Editing a minibinder against a Bacteroidota copper chaperone

The target is a copper chaperone from Bacteroidota, possibly a single domain of it.

Target sequence: MNTQATLPATERFRFTTTGITCGGCANSVRTILGRLPGVLHVQVDVAGHSAEVEVERGSITREELAAALKPSGYALIPANA

Starting binder: PSKEKIIKFGEEHLGDDADIFFDWIFGPNEAEAEKNIADHANDPEKSARNFIIIFGDSVKDPKEIRRLFIDLLKDIKS

Computed backbone of the complex, before any changes:
């Protein structure tokens, strides 16, 4: 029986993407983010203009993820924001 | 010949990072590898920017390797 006091070990961040138009672009985003400390999984949906990033809790923020992509020209915008 | 040239480049320049380089440039779906290679070769300056973002801290001379990677992509496109 799980307690309510326990936070999950991971967090999932959802984003709308800008500038990701092809498989090669999606691969670049996946690889750039996937190498960051604490990032566990990256899923990019080119057709849906969206991405989901699973991280170790407290390891990296939404702002840090977006900043990692700035040199590439891709934008991550928090989904449902 | 494109895949073979890319494999040679990764093994010669990237050491332990070569597998990450192959995953990046070929993509996760082997059936789409040639399309992904073409995407990179169609915009070699953008691809080289991303290459340095991903691998630049892992290489001895980022400016030299960037030039060599652009040359690889231009060779593939020809």

Every structure and outcome here comes from computation, with no binding measured in an experiment.

1. Problem: What do Lys46→Met, Arg49→Lys, Asn50→Leu and Phe55→Tyr do to the starting binder? Solution: The prediction is essentially unchanged, so the starting design stays. Leu50 cannot make the hydrogen bonds that Asn50 forms with target Ser28, Ser72 and Tyr74, and lies against target Ala68 instead. Met46 gives up the lysine's contact with target Tyr74. The binder adopts a different pose, so the tie says little about what those contacts are worth in the original one.

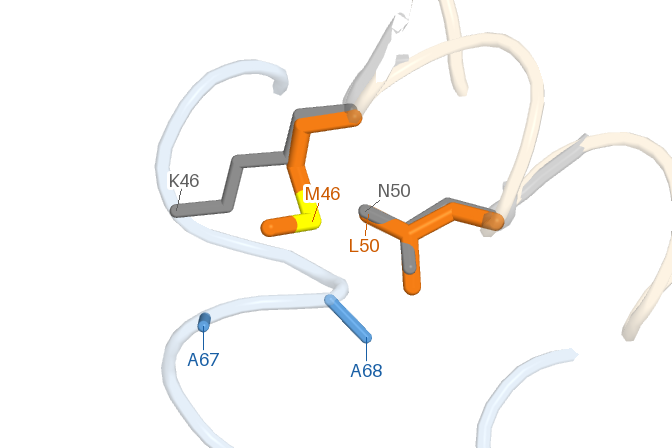
Asn50→Leu and Lys46→Met near target Ala67 and Ala68, with the old binder laid onto the new pose, old side chains gray, new ones orange and target residues blue. Each close-up shows one of several predicted models, with close polar atoms joined by dashes; the discussion ignores those that don't recur across predictions.

2. Problem: How does the starting design fare with His40→Phe and Asn50→Asp? Solution: This variant is favored by the calculation and becomes the best design so far. Phe40, in helix 3, rests on target Gly24 as the histidine does. Asp50, in helix 4, keeps the hydrogen bonds to target Ser28 and Tyr74, drops the bond to Ser72 and settles against Tyr74, which also gains a hydrogen bond from binder Lys46. A carboxylate may suit these hydroxyl groups, and a nonpolar ring the exposed glycine, but neither edit is tested alone.

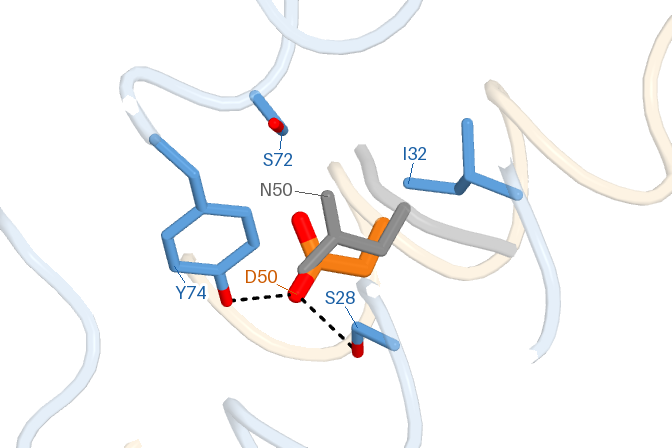
Asn50→Asp with target Ser28, Ile32, Ser72 and Tyr74.

3. Problem: What follows from Trp24→Phe, Ile25→Leu, Phe40→Met and Asp50→Phe? Solution: The variant comes out far behind in the prediction and is dropped. It cannot be placed reliably on the target, so its contacts are unknown. Phenylalanine lacks the polar groups with which binder Trp24 and Asp50 bond to target Ser28, which may contribute.

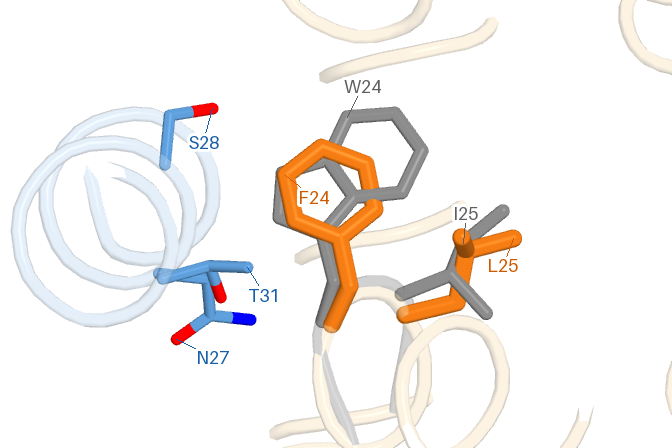
Trp24→Phe and Ile25→Leu, laid onto the earlier pose, with target Asn27, Ser28 and Thr31.

4. Problem: Where do Ile20→Tyr, Phe26→Ile, Phe40→Tyr and Ile53→Leu leave the design? Solution: The calculation strongly disfavors them, and none is kept. Binder Ile53 lies against target Ile32, Pro71 and Ser72, whereas Leu53 reaches only Pro71. Tyr20 preserves the contact with target Arg35, and Tyr40 adds a hydrogen bond to the backbone of target Gly24. Poorer packing around position 53 may outweigh that gain.

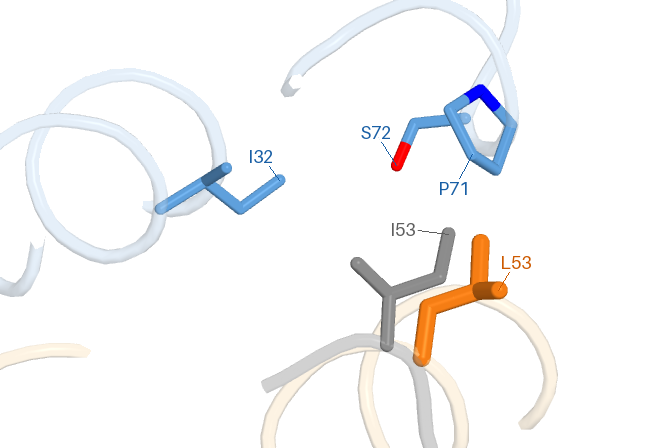
Ile53→Leu with target Ile32, Pro71 and Ser72.

5. Problem: What is the effect of Asp16→Lys, Lys35→Ser, Arg49→Asn and Ile53→Tyr? Solution: The variant comes out ahead in the prediction, and all four edits are carried forward. Tyr53 stays against target Ile32 and Pro71 and adds a hydrogen bond to the backbone of Ala68. A ring with a polar tip plausibly suits this nonpolar patch edged by backbone. Asn49 loses the arginine's hold on target Ser72, while binder Lys46 bonds to that serine's backbone and binder Asp50 shifts its bonding from target Ser28 and Tyr74 to Ser72. Binder positions 16 and 35 make no lasting target contact, yet may share the credit.

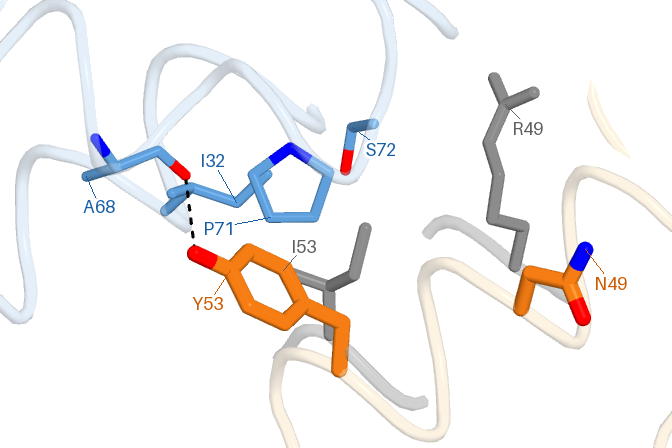
Ile53→Tyr and Arg49→Asn with target Ile32, Ala68, Pro71 and Ser72.

6. Problem: How does a variant with Phe26→Trp, Pro28→Phe, Phe40→Lys and Ser58→Leu compare? Solution: It trails the best design so far by a wide predicted margin and is set aside. Lys40 bonds to the backbone of target Gly24 but loses the ring's packing, and Phe28 only grazes target Arg30, where the proline sits snugly. Binder Asp17 also loses its salt bridge to target Arg35, and binder Trp24 its hold on target Asn27, suggesting a disturbance that spreads beyond the edited sites.

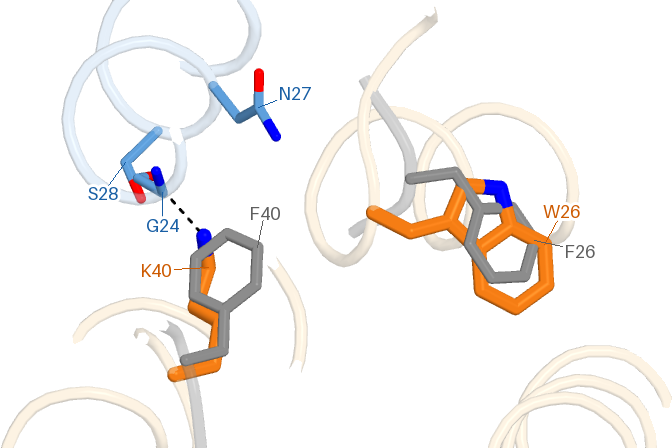
Phe40→Lys and Phe26→Trp with target Gly24, Asn27 and Ser28.

7. Problem: What happens with Ile20→Thr, Gly27→Pro, Phe40→Gln and Asp50→Ser? Solution: These edits are heavily disfavored by the calculation and discarded. No dependable pose emerges to explain why. Possibly the more polar Thr20 and Gln40 pack less well against target Arg35 and Gly24, or proline strains a binder loop that glycine leaves flexible.

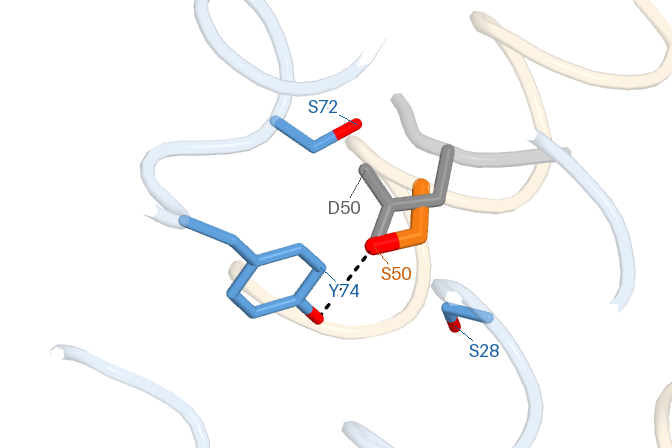
Asp50→Ser with target Ser28, Ser72 and Tyr74.

8. Problem: How does the design respond to Asp17→Glu, Phe26→Val, Asp50→Ala and Tyr53→Phe? Solution: It falls far behind in the prediction, so the edits are not kept. Glu17 preserves the salt bridge to target Arg35, and Phe53 still covers target Ile32 and Pro71. However, Phe53 has no hydroxyl for the backbone of target Ala68, and Ala50 cannot replace the aspartate's bond to target Ser72. Binder Lys46 also loses its bonds to target Ser72 and Tyr74. The loss of this polar network is a likely cause.

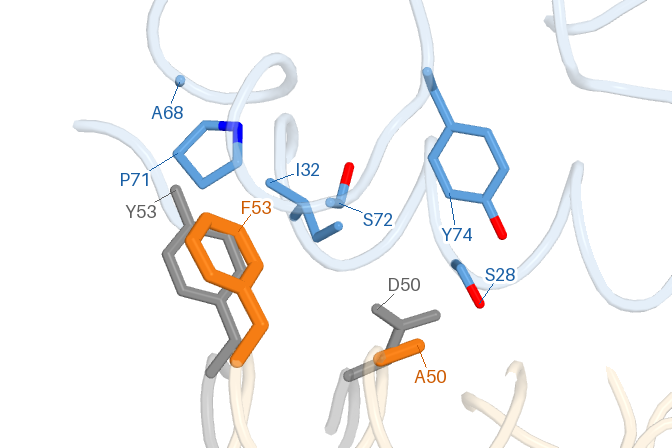
Tyr53→Phe and Asp50→Ala with target Ser28, Ile32, Ala68, Pro71, Ser72 and Tyr74.

9. Problem: What comes of Ile25→Leu, Asp50→Thr, Ile54→Gln and Ser58→Asp? Solution: The calculation disfavors the variant, and the best design so far stands. Gln54 hydrogen-bonds to target Thr31 in place of the isoleucine's packing, Asp58 pairs with target Arg35, and binder Asp23 pairs with target Arg30. Meanwhile binder Asp17 loses its salt bridge, Thr50 merely brushes target Ser72, and binder Lys46 lets go of target Ser72 and Tyr74. The new polar contacts apparently do not repay those lost.

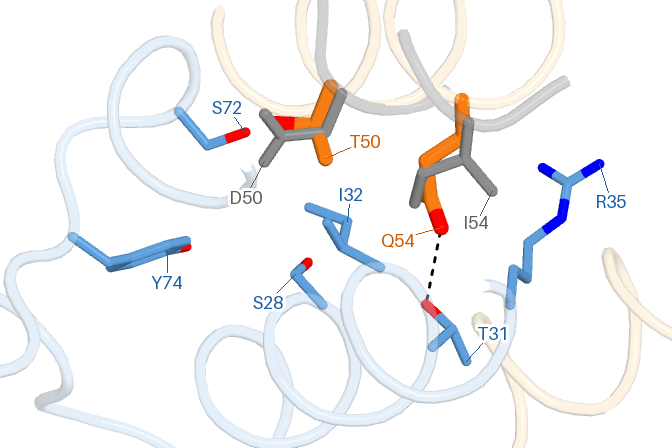
Ile54→Gln and Asp50→Thr with target Ser28, Thr31, Ile32, Arg35, Ser72 and Tyr74.

10. Problem: What do Ile20→Tyr, Asn36→Leu, Asp50→His and Tyr53→His bring? Solution: The prediction puts this variant far behind, and it is dropped. Its position on the target is too uncertain for contacts to be read. Histidine may be unable to reproduce the bonds from binder Asp50 to target Ser72 and from binder Tyr53 to target Ala68, but that is conjecture.

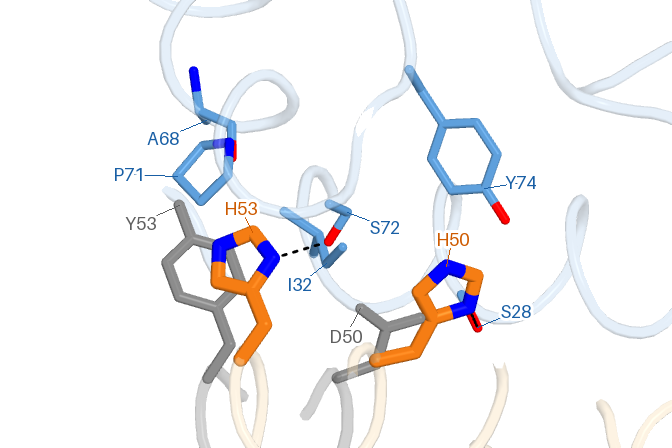
Tyr53→His and Asp50→His with target Ser28, Ile32, Ala68, Pro71, Ser72 and Tyr74.

11. Problem: How do Pro28→Val, Asn36→Met, Lys46→Tyr and Tyr53→Phe fare together? Solution: They are strongly disfavored by the calculation and go no further. Phe53 again lacks the bond to target Ala68, while Tyr46 bonds to target Tyr74 but not Ser72. Met36 settles on target Gly23, yet nearby binder Asp39 loses its contact with target Cys22 and its bond to Gly24, perhaps crowded by the methionine. Val28 only skims target Arg30. Any of these losses could matter.

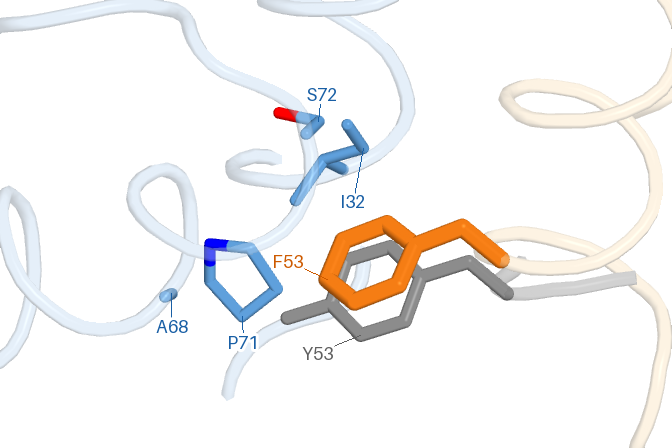
Tyr53→Phe with target Ile32, Ala68, Pro71 and Ser72.

12. Problem: What results from Asp39→Glu, Phe40→Tyr, Tyr53→Leu and Ser58→Ala? Solution: The variant lands far behind in the prediction and is not adopted. Leu53 touches target Ile32 and Pro71 but cannot make the tyrosine's bond to Ala68. The longer Glu39 retains the backbone bond to target Gly24 and loses that to Gly23, suggesting that aspartate's reach fits better. As in variant 4, Tyr40 adds a bond to target Gly24 without rescuing the design.

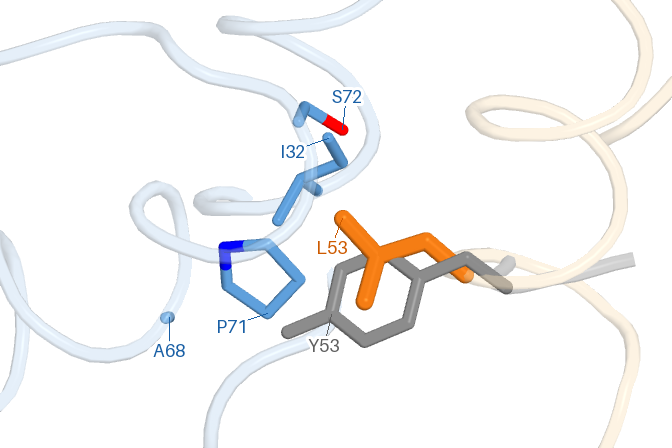
Tyr53→Leu with target Ile32, Ala68, Pro71 and Ser72.

13. Problem: Where does the pair Trp24→Tyr and Phe40→Gln lead? Solution: By a large margin the calculation disfavors it, and neither edit is kept. Tyr24 still lies along target Asn27, Ser28 and Thr31 and keeps the backbone bond to Asn27, but the tryptophan's bond to Ser28 disappears. Gln40 hardly reaches target Gly24. Although binder Asp50 regains its bonds to target Ser28 and Tyr74, the indole, the phenyl ring or both seem to count for more.

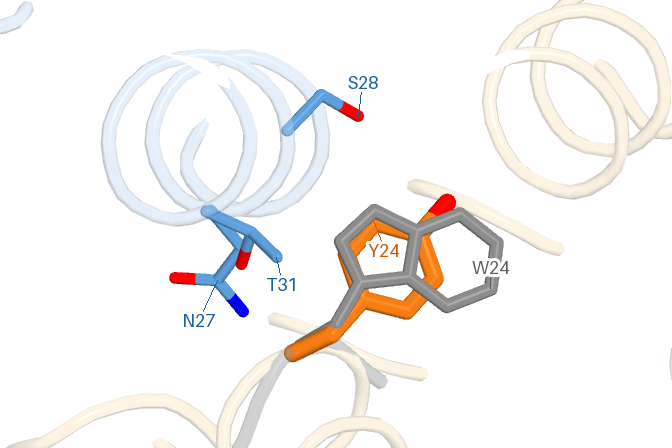
Trp24→Tyr with target Asn27, Ser28 and Thr31.

14. Problem: What changes with Asp17→Ile and Asp39→Pro? Solution: The design comes out far behind in the prediction, so both aspartates stay. Uncharged Ile17 cannot form the salt bridge with target Arg35. Pro39 gives up the contact with target Cys22 and the bonds to the backbone of Gly23 and Gly24. Those glycines begin a target helix, where free backbone NH groups typically welcome a carboxylate. Either edit could explain the result, and proline may also distort binder helix 3.

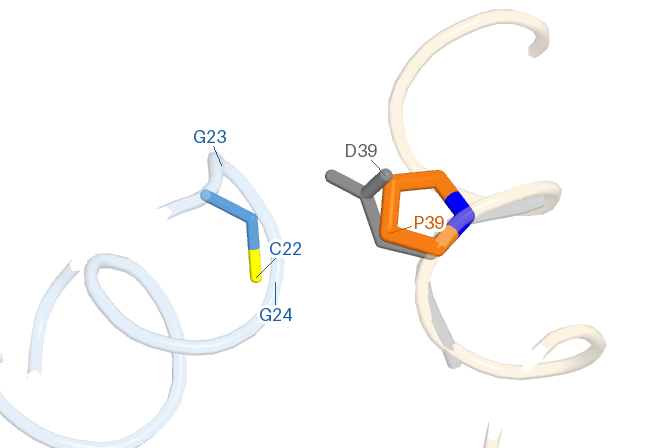
Asp39→Pro with target Cys22, Gly23 and Gly24.

15. Problem: How do Pro28→Ser, Asp39→Ile, Ile54→Glu and Ser58→Trp affect the design? Solution: The calculation disfavors them sharply, and they are discarded. With no trustworthy pose, only the earlier contacts offer clues. Ile39 removes the carboxylate facing target Gly23 and Gly24, and Glu54 would put a charge against target Ile32, both plausible costs.

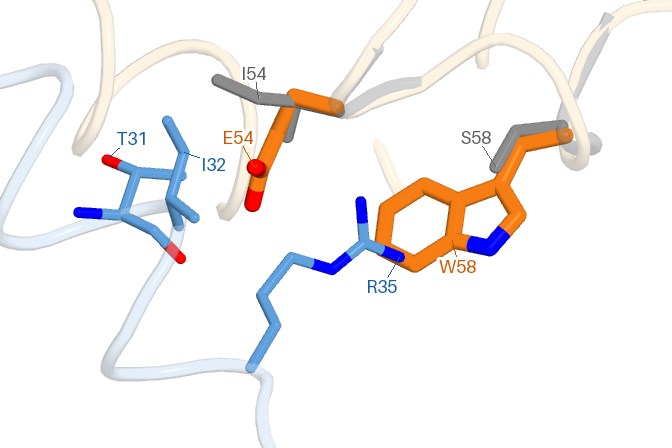
Ile54→Glu and Ser58→Trp, laid onto the earlier pose, with target Thr31, Ile32 and Arg35.

16. Problem: What happens with Lys3→Leu, Ile65→Thr, Leu68→Arg and Ile76→Val? Solution: The variant is favored by the calculation, and all four edits are kept. They sit in binder helices 1 and 5, with no lasting target contact before or after. The contacts therefore do not explain the gain, though an effect on the binder's own fold is possible.

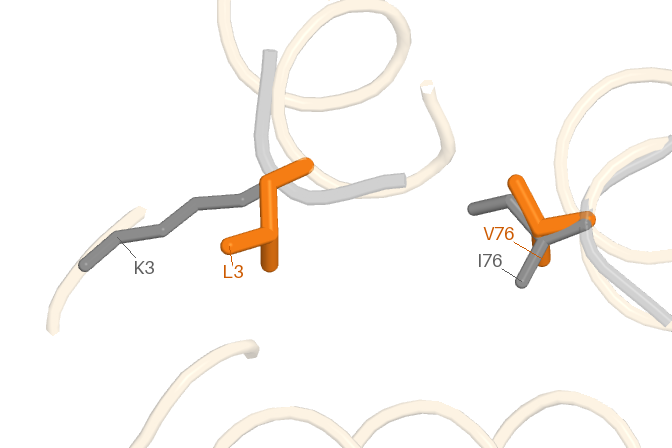
Lys3→Leu and Ile76→Val, with no target residue near enough to be drawn.

The best design overall is variant 16, which combines its own edits with those of variants 2 and 5. It comes out far ahead of the start in the prediction, and its interface is modelled with confidence.

Final binder: PSLEKIIKFGEEHLGKDADIFFDWIFGPNEAEAESNIADFANDPEKSANDFIYIFGDSVKDPKETRRRFIDLLKDVKS

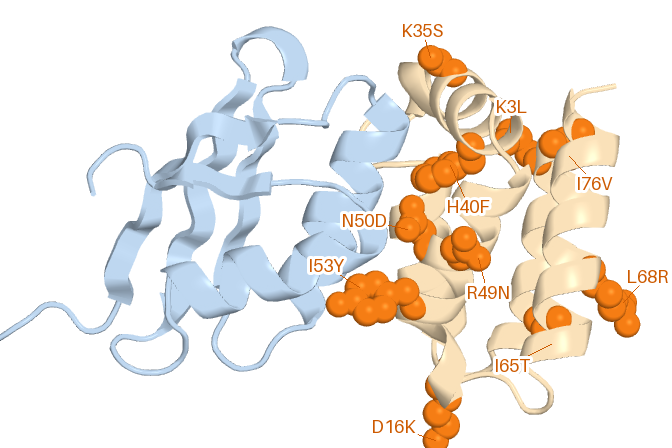
The whole final complex, with the target pale blue, the binder pale orange and side chains that differ from the start as orange spheres.

On binder helix 2, the predictions favor an acidic Asp17 and a nonpolar Ile20 against target Arg35, and Trp24, whose large ring covers target Asn27, Ser28 and Thr31 while bonding to Ser28. In the following loop, compact Pro28 meets target Arg30. On helix 3, they favor the short carboxylate of Asp39 at the backbone of target Gly23 and Gly24, with the nonpolar ring of Phe40 alongside. On helix 4, they favor polar Lys46 and Asp50 facing target Ser72 and Tyr74, nonpolar Ile54 on target Thr31 and Ile32, and Tyr53, which covers target Ile32 and Pro71 and bonds to the backbone of Ala68.

The predictions disfavor variants that remove the Tyr53 hydroxyl, replace Trp24, Asp39 or Phe40, or strip the charge from Asp17 or Asp50, even when new hydrogen bonds appear elsewhere. Because every variant carries several edits, each of these preferences is an inference from combinations.